# Shaping a nanobody against a bacterial Lon protease-like protein

The target is a bacterial Lon protease-like protein: MHPSTGALLRYFEHDHLPAKLETVSVKFYQLANSLAVMLPNGPETTVALRKLLEAKDAAVRSALDLDESGAK

The starting nanobody is: EVQLLESGGGEVQPGGSLRLSCAASGFTFSYYFMSWYRQAPGKQREWVSTISFDGTTYYAESVKGRFTISRDNAKNTLYLQMSSLRAEDTAVYYCAKVRYVVPIDDESDVGYWGQGTLVTVKP

Predicted structure:
């Protein structure tokens, strides 16, 4: 396992999230692990996973905002 | 609580077949890659096979063409169909819930283990 790839995959863990956030976050976890198996180790794979992590964080944050704004 | 319970082990003659099952509970089974590992007496535990959440399968070279991993997400059950069994397949077989698949064959990426089921291929 390329060291930077393994380090990045830890950030996709979702076991402790509330269920609604977990259902969003898990999609990124699944894609990250699929890409890590599929793609060769190297700088472009690392960049892909970093950008995916940024997308995951934004998506999970968006799920929070929907609930907090729902009845307003 | 994550629980993994293997069954289906036993004694078999060379060339024989067995089907292992692993009943999973305490987590959303369909989210995860699931793996089989095995440990022969006096040896390190070694990776056997992995199946993705979407059904894509991966095998160690030593079992390709003889073993088939599958899953039934509706029943929260992982399977390993073993055929053309050889003496070197004798081991305790473990079901594993995988945290990461990189590398796919590294047990340090396993989050949870079952208790194991013994497969003995008689010489």
């Amino acid at each position: 396992m390329h060291p930077s790839t393994g380090a990045l995959l830890r950030y996709f863990e979702h076991d402790h999230l509330p269920a609604k956030l977990e259902t969003v976050s898990v999609k990124f976890y699944q894609l990250a692990n699929s890409l890590a198996v599929m793609l060769p180790n190297g700088p472009e794979t690392t960049v892909a996973l970093r950008k995916l992590l940024e997308a995951k964080d934004a998506a999970v944050r968006s799920a929070l905002d929907l609930d907090e704004s729902g009845a307003k | 609580e994550v629980q993994l319970l293997e069954s289906g082990g036993g004694e078999v003659q060379p060339g024989g077949s067995l089907r292992l099952s692993c009943a999973a509970s305490g987590f959303t089974f369909s989210y995860y890659f699931m793996s089989w590992y095995r440990q022969a007496p006096g040896k390190q535990r070694e990776w056997v096979s992995t199946i993705s959440f979407d059904g894509t399968t991966y095998y160690a070279e030593s079992v390709k063409g003889r073993f088939t991993i599958s899953r039934d997400n509706a029943k929260n059950t992982l399977y390993l169909q073993m055929s053309s069994l050889r003496a070197e397949d004798t081991a305790v077989y473990y079901c594993a819930k995988v945290r990461y698949v990189v590398p796919i064959d590294d047990e340090s990426d396993v989050g949870y283990w079952g208790q194991g089921t013994l497969v003995t291929v008689k010489p």

All structures here are predicted, and every binding outcome is computed from them rather than measured.

## The flanks of CDR3

The first step builds Asp109→Ser (numbering each chain sequentially) from the starting design, and the variant is predicted to bind neither more strongly nor more weakly. Asp109 only grazes the target's Met1, and serine makes no lasting contact. Elsewhere, binder Tyr32 gains a hydrogen bond to target Glu22, and binder Arg99 a salt bridge to target Glu13, without evident benefit. The starting design remains the parent, meaning the best design so far, on which the next mutation is made.

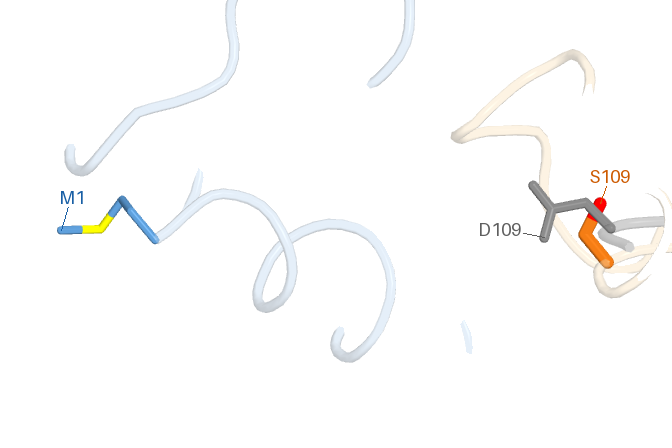
Asp109→Ser beside target Met1, with the old side chain in gray, the new one in orange and target residues in blue. Throughout, dashed lines are the polar contacts of just the one model drawn; a bond that most other predictions lack is treated as absent in the text.

The Val98→Phe variant is expected to bind less tightly than the parent. Valine makes only glancing contact with target Tyr29, and with phenylalanine the nanobody has no reliably predicted placement. The large ring may not fit at the base of the loop, though there are no contacts to confirm this. Valine stays.

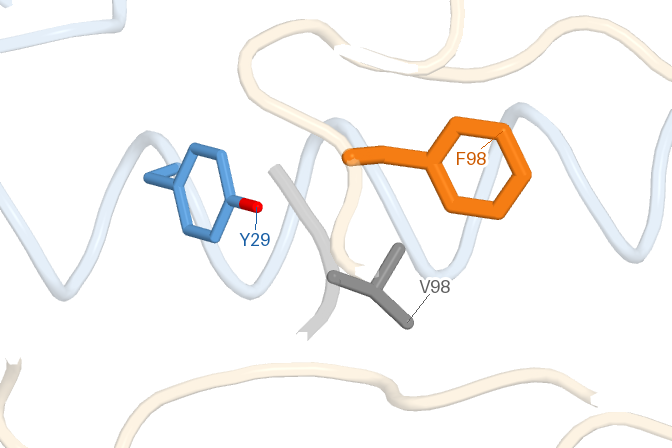
Val98→Phe shown with target Tyr29.

## CDR2 and CDR1

The binder with Tyr58→Lys is predicted to underperform the parent. In CDR2, Tyr58 rests against target Val37, whereas the lysine variant yields no trustworthy complex. A flexible, charged side chain is plausibly a poorer cover for a hydrophobic valine than a flat ring.

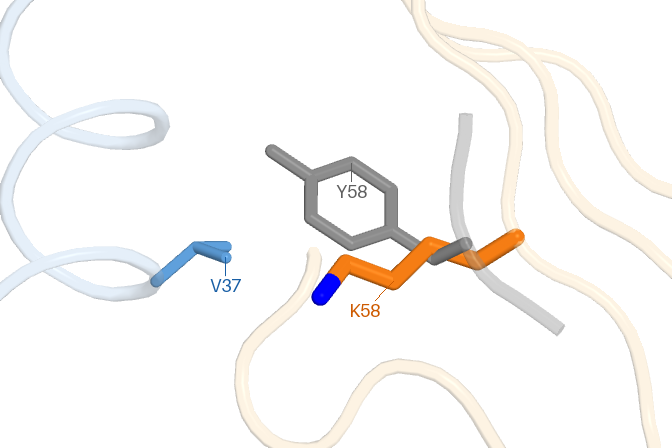
Tyr58→Lys shown with target Val37.

Built from the same parent, Tyr31→Thr is computed to be the weaker binder. Tyr31 in CDR1 lies against target Glu22 and Val26 and makes a backbone hydrogen bond with target Gln30. With threonine, the binding arrangement becomes uncertain. The short side chain probably cannot span the same stretch of helix, and the parent is unchanged.

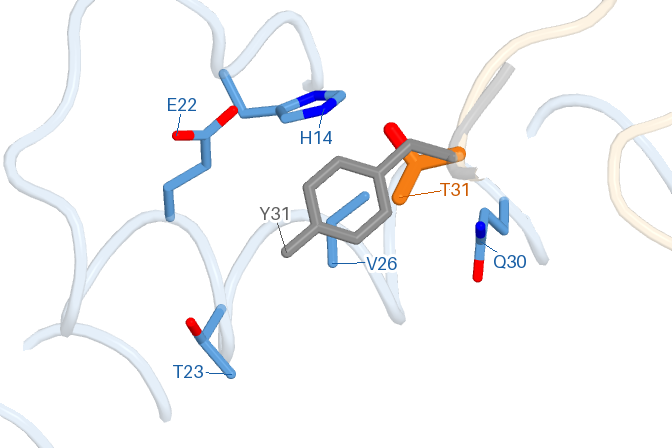
Tyr31→Thr among target His14, Glu22, Val26 and Gln30.

## The middle of CDR3

The Pro103→Tyr variant should, by prediction, bind more tightly than the parent. Proline sits against target Met1. Tyrosine keeps that contact and adds hydrogen bonds to the Met1 backbone and to target Asn41, although binder Val102 loses its contact with target Leu9. The longer reach and polar hydroxyl may account for the gain. This variant becomes the parent.

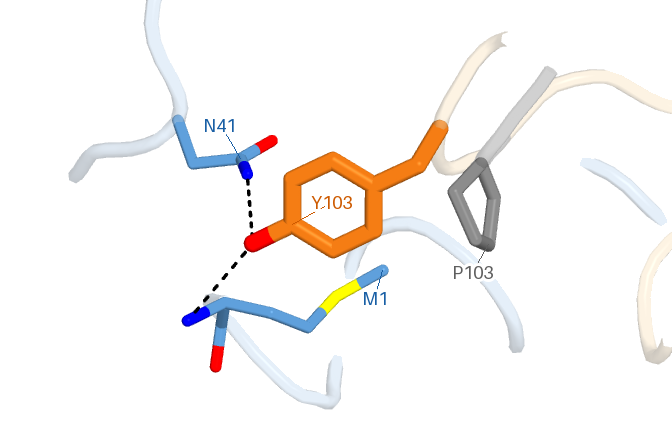
Pro103→Tyr with target Met1 and Asn41.

The binder with Ile104→Tyr falls far short of the new parent in predicted binding. Isoleucine nestles against target Val37, which tyrosine hardly contacts. Binder Val101 gains packing against target Asn33, but this does not compensate. Position 104 appears to suit a compact aliphatic side chain better than a long aromatic one, and isoleucine is kept.

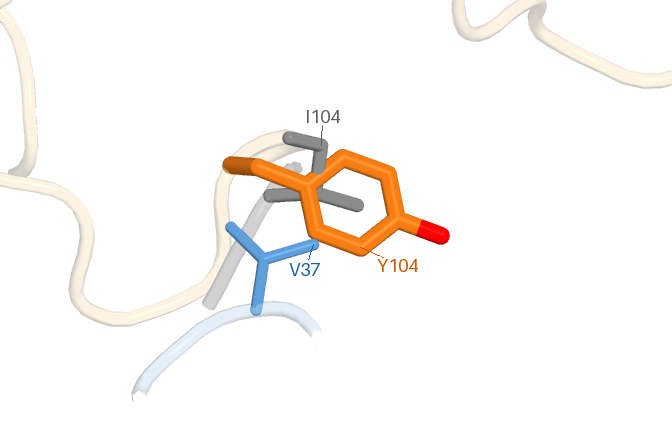
Ile104→Tyr beside target Val37.

The next step makes Tyr100→Asn, which is modelled as the stronger binder. In the parent, Tyr100 leans on target Leu9 and Arg10. Asparagine keeps the Leu9 contact, packs against target Asn33, and hydrogen-bonds to both Glu13 and Asn33 of the target. An amide can donate and accept hydrogen bonds, which likely suits these polar neighbours.

Meanwhile, binder Arg99 settles against target Glu13 and near the like-charged target Arg10, and binder Ile104 loses its packing on target Val37. Asn100 is carried forward alongside Tyr103.

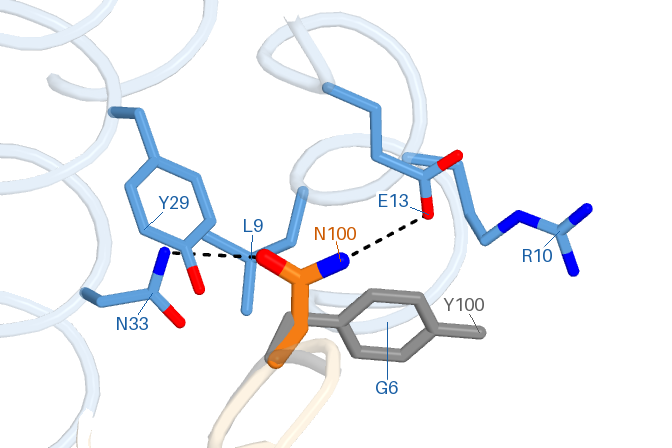
Tyr100→Asn among target Leu9, Arg10, Glu13 and Asn33.

The Asn100→Phe variant is expected to hold the target less tightly than this parent. Phenylalanine lies on target Leu9 and Arg10, much as tyrosine did, and gives up the hydrogen bonds to target Glu13 and Asn33. This supports the idea that polar bonding is worth more here than aromatic surface.

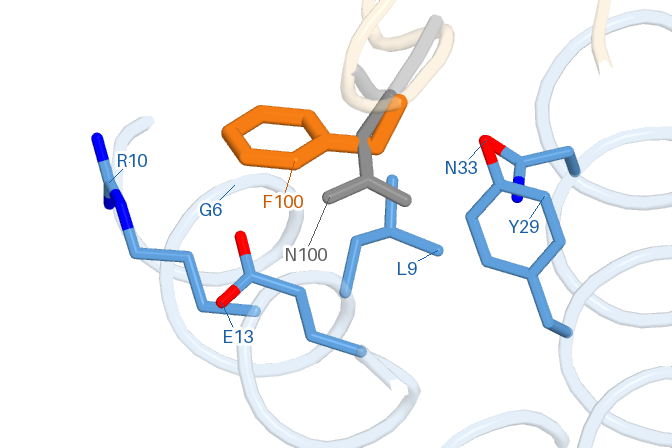
Asn100→Phe with target Leu9, Arg10, Glu13 and Asn33.

The binder with Asn100→Gly is predicted to underperform the parent by a wide margin. Glycine only brushes target Leu9 and Asn33, and the hydrogen bonds vanish. Binder Arg99 gains packing on target Arg10 and a salt bridge to target Glu13, yet cannot rescue the variant. Asparagine's advantage therefore seems to involve more than being small, and glycine may also loosen the loop. Asn100 stays.

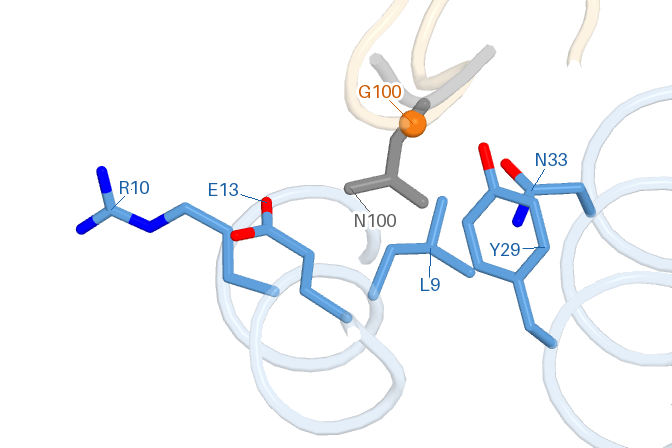
Asn100→Gly with target Leu9, Glu13 and Asn33.

## Around target Asn33 and Val37

Made from the same parent, Phe33→Pro is the weaker binder in the model. Phe33 in CDR1 covers target Asn33 and Val37, while proline contacts target Tyr29 instead and the nanobody shifts. Binder Tyr32 gains hydrogen bonds to target His14 and Glu22, and binder Phe53 reaches target Asn33.

In exchange, binder Tyr31 leaves target His14, binder Tyr58 leaves target Val37, and binder Asn100 loses its hydrogen bond to target Glu13. The phenyl ring may thus help to seat all three loops.

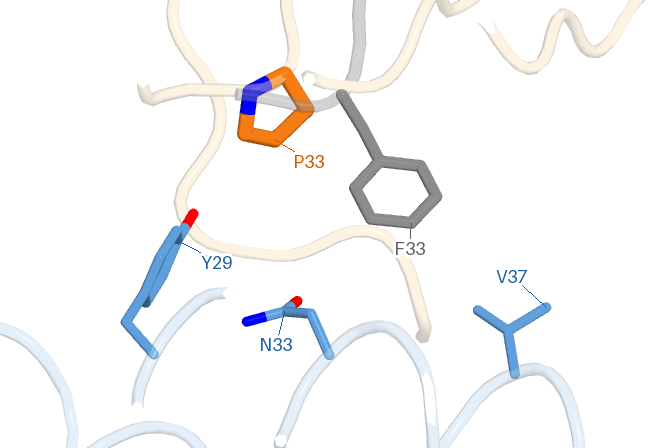
Phe33→Pro with target Tyr29, Asn33 and Val37.

The Val101→Glu variant is predicted to bind far less tightly than the parent. Val101 packs against target Val37 and forms a backbone hydrogen bond with target Asn33. No dependable binding mode emerges for glutamate. A likely reason is the cost of stripping water from a carboxylate to place it against a nonpolar surface. Valine is retained.

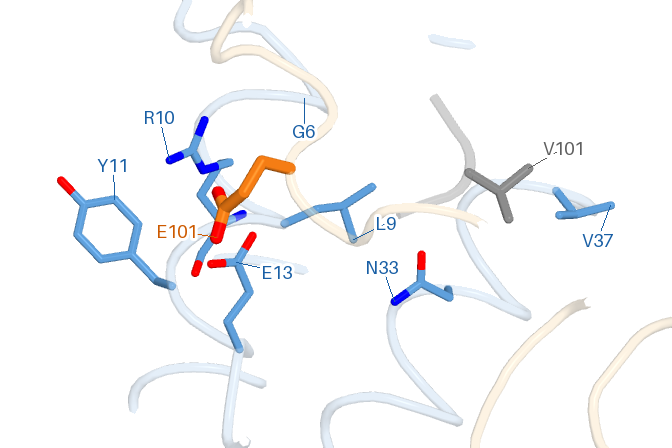
Val101→Glu, overlaid on the parent's pose, with target residues including Leu9, Glu13, Asn33 and Val37.

## CDR3 and the target's N-terminus

The binder with Val102→Met/Tyr103→Gly/Asp109→Ser is predicted to outbind the parent. Val102 contacts target Gly6, and the longer methionine reaches target Met1 as well. Gly103 gives up tyrosine's hydrogen bond to target Asn41 and only skims Met1, while position 109 has no stable contact before or after. Binder Arg99 gains a salt bridge to target Glu13.

Wider packing and a more pliable loop may both help, but no single mutation can take the credit, and Asp109→Ser alone was neutral in the starting design. All three pass into the new parent.

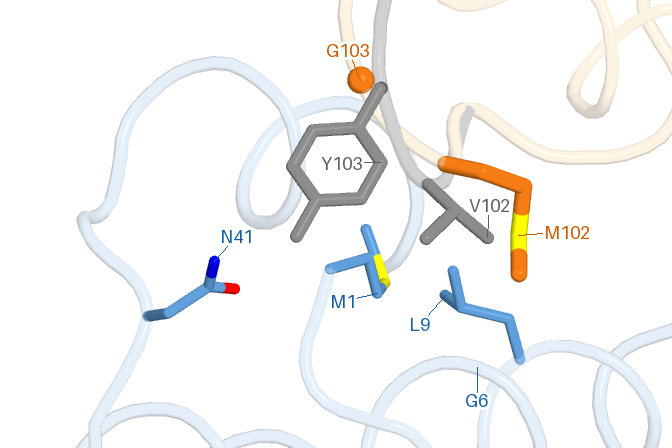
Val102→Met/Tyr103→Gly with target Met1, Gly6, Leu9 and Asn41.

## The target's Glu13 loop and Gln30 helix

Built from this parent, Phe53→Thr is computed to be the weaker binder. Both side chains touch target Gln30 from CDR2, but with threonine, binder Tyr31 loses its backbone hydrogen bond to Gln30 and binder Arg99 its salt bridge to target Glu13. The larger ring may steady contacts beyond its own, and it is kept.

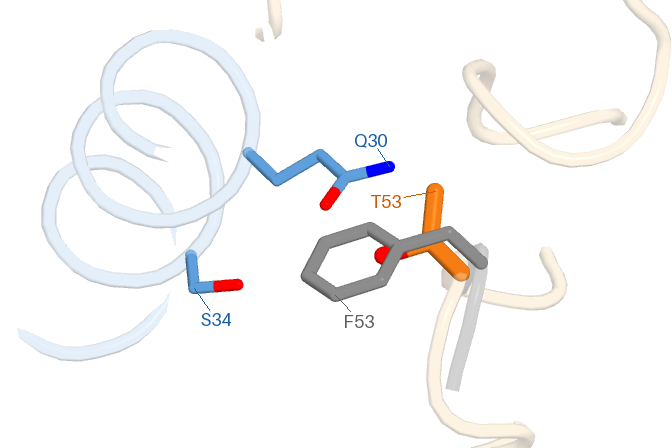
Phe53→Thr beside target Gln30 and Ser34.

The Arg99→Val variant is expected to bind less tightly than the parent. Arginine pairs with target Glu13 while lying close to the positive target Arg10. Valine preserves the backbone hydrogen bond with target Tyr29 and rests against Glu13, but cannot pair with its charge. Losing the attraction apparently costs more than relieving the repulsion saves.

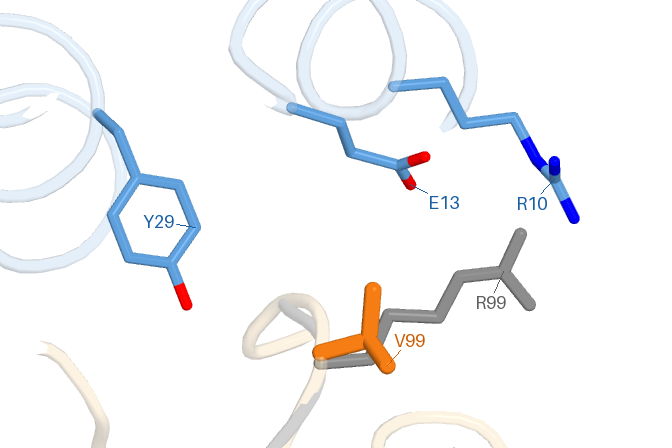
Arg99→Val with target Arg10, Glu13 and Tyr29.

The binder with Phe33→Asp trails the parent badly in predicted binding. Phenylalanine's packing on target Asn33 and Val37 disappears, aspartate finds no lasting partner, and binder Tyr31 slips off target His14. As with proline, the missing ring is the likely problem, perhaps made worse by a charge near a hydrophobic patch.

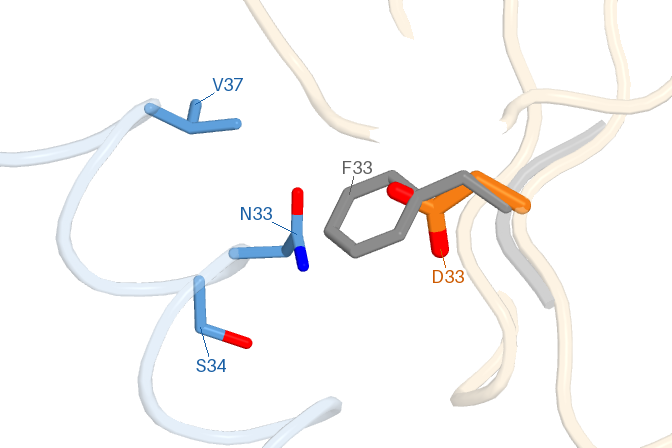
Phe33→Asp with target Asn33, Ser34 and Val37.

Tyr31→Leu, made from the unchanged parent, gives a weaker predicted binder. Tyrosine here spans target His14, Glu22 and Val26. Leucine keeps only the Val26 contact and the backbone hydrogen bond with target Gln30, and binder Arg99 loses its salt bridge to target Glu13. Together with the threonine result, this suggests that position 31 needs tyrosine's reach and that hydrophobicity alone is insufficient.

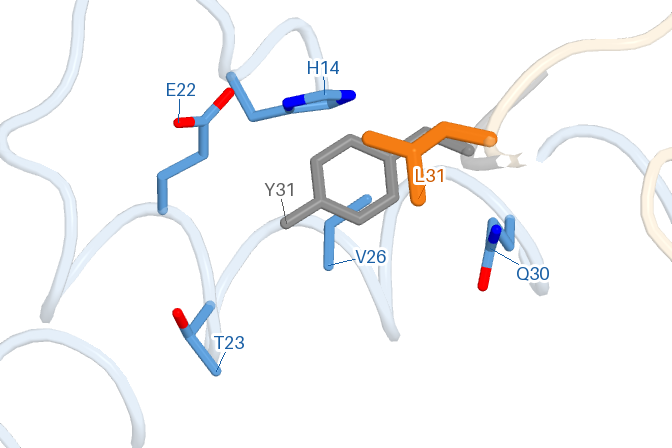
Tyr31→Leu among target His14, Glu22, Val26 and Gln30.

The Arg99→Leu variant should, in the model, bind less tightly than the parent. Like valine, leucine touches target Glu13 and keeps the backbone bond with target Tyr29, but forms no salt bridge. Binder Tyr32 also loses contact with target His14. A longer nonpolar side chain seems no substitute for the charge, so Arg99 remains.

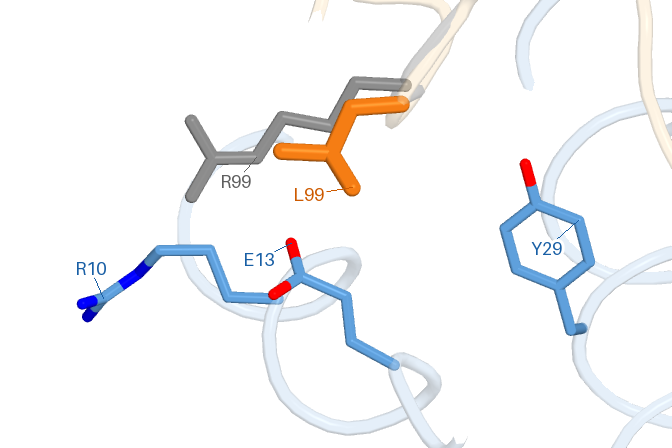
Arg99→Leu with target Arg10, Glu13 and Tyr29.

The binder with Asn100→His/Met102→Val/Gly103→Glu is predicted to underperform the parent. Histidine lies on target Leu9 and Arg10, as the other rings did, without asparagine's hydrogen bonds to target Glu13 and Asn33. Val102 makes no persistent contact, and Glu103 scarcely reaches target Asn41. Binder Arg99 loses both its salt bridge to Glu13 and its closeness to Arg10. The lost polar bonds are a plausible cause, though the mutations' effects cannot be separated.

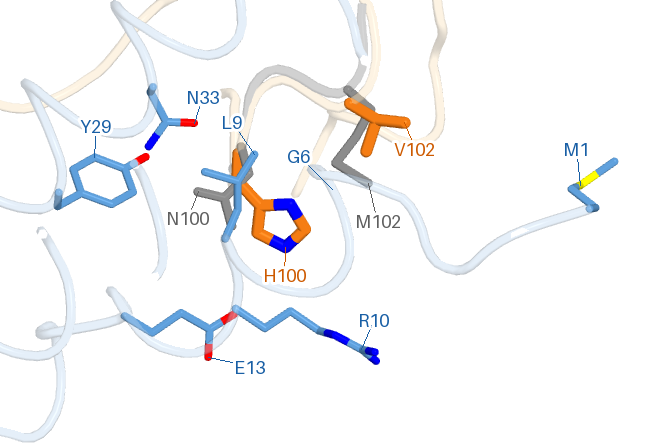
Asn100→His/Met102→Val with target Met1, Gly6, Leu9, Arg10, Glu13 and Asn33.

## The whole interface

The best design overall carries Tyr100→Asn/Val102→Met/Pro103→Gly/Asp109→Ser. It is predicted to bind far better than the starting nanobody, and its interface is modelled with confidence.

Its sequence is: EVQLLESGGGEVQPGGSLRLSCAASGFTFSYYFMSWYRQAPGKQREWVSTISFDGTTYYAESVKGRFTISRDNAKNTLYLQMSSLRAEDTAVYYCAKVRNVMGIDDESSVGYWGQGTLVTVKP

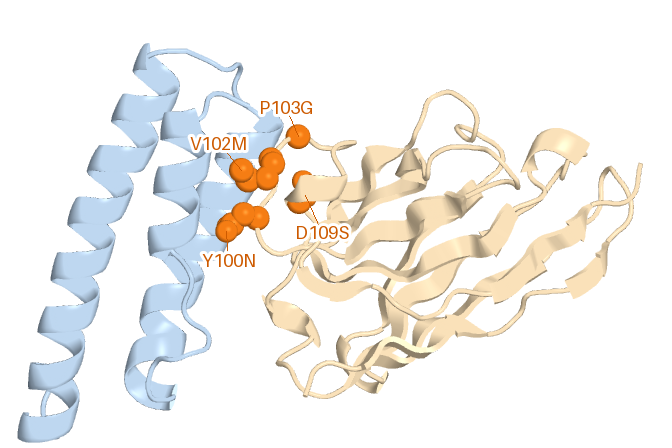
The final complex, with the target in pale blue, the binder in pale orange and the side chains that differ from the start as orange spheres.

The predictions favor a binder that covers the target helix from Glu22 to Val37 with aromatic and aliphatic side chains. Binder Tyr31 spans target His14, Glu22 and Val26, binder Tyr32 meets target His14 and Tyr29, and binder Phe53 rests on target Gln30. Target Val37 is surrounded by the binder's Phe33 and Tyr58 rings and its compact, branched Val101 and Ile104.

Near target Glu13, the predictions favor polar partners: an amide at binder position 100 that also bonds to target Asn33, and an arginine at 99 for the salt bridge, although that bridge alone does not ensure a gain. Toward the target's N-terminus, they favor binder Met102 and Gly103, tested together with Ser109. Position 103 allows more than one solution, since tyrosine also improves on proline there.

The changes to avoid are replacing the binder's rings at 31, 33, 53 or 58 with non-aromatic residues, adding rings at 98 or 104, and trading Asn100 for a ring or Arg99 for a nonpolar residue. The largest predicted losses come from acidic side chains at 33 or 101, tyrosine at 104 and glycine at 100.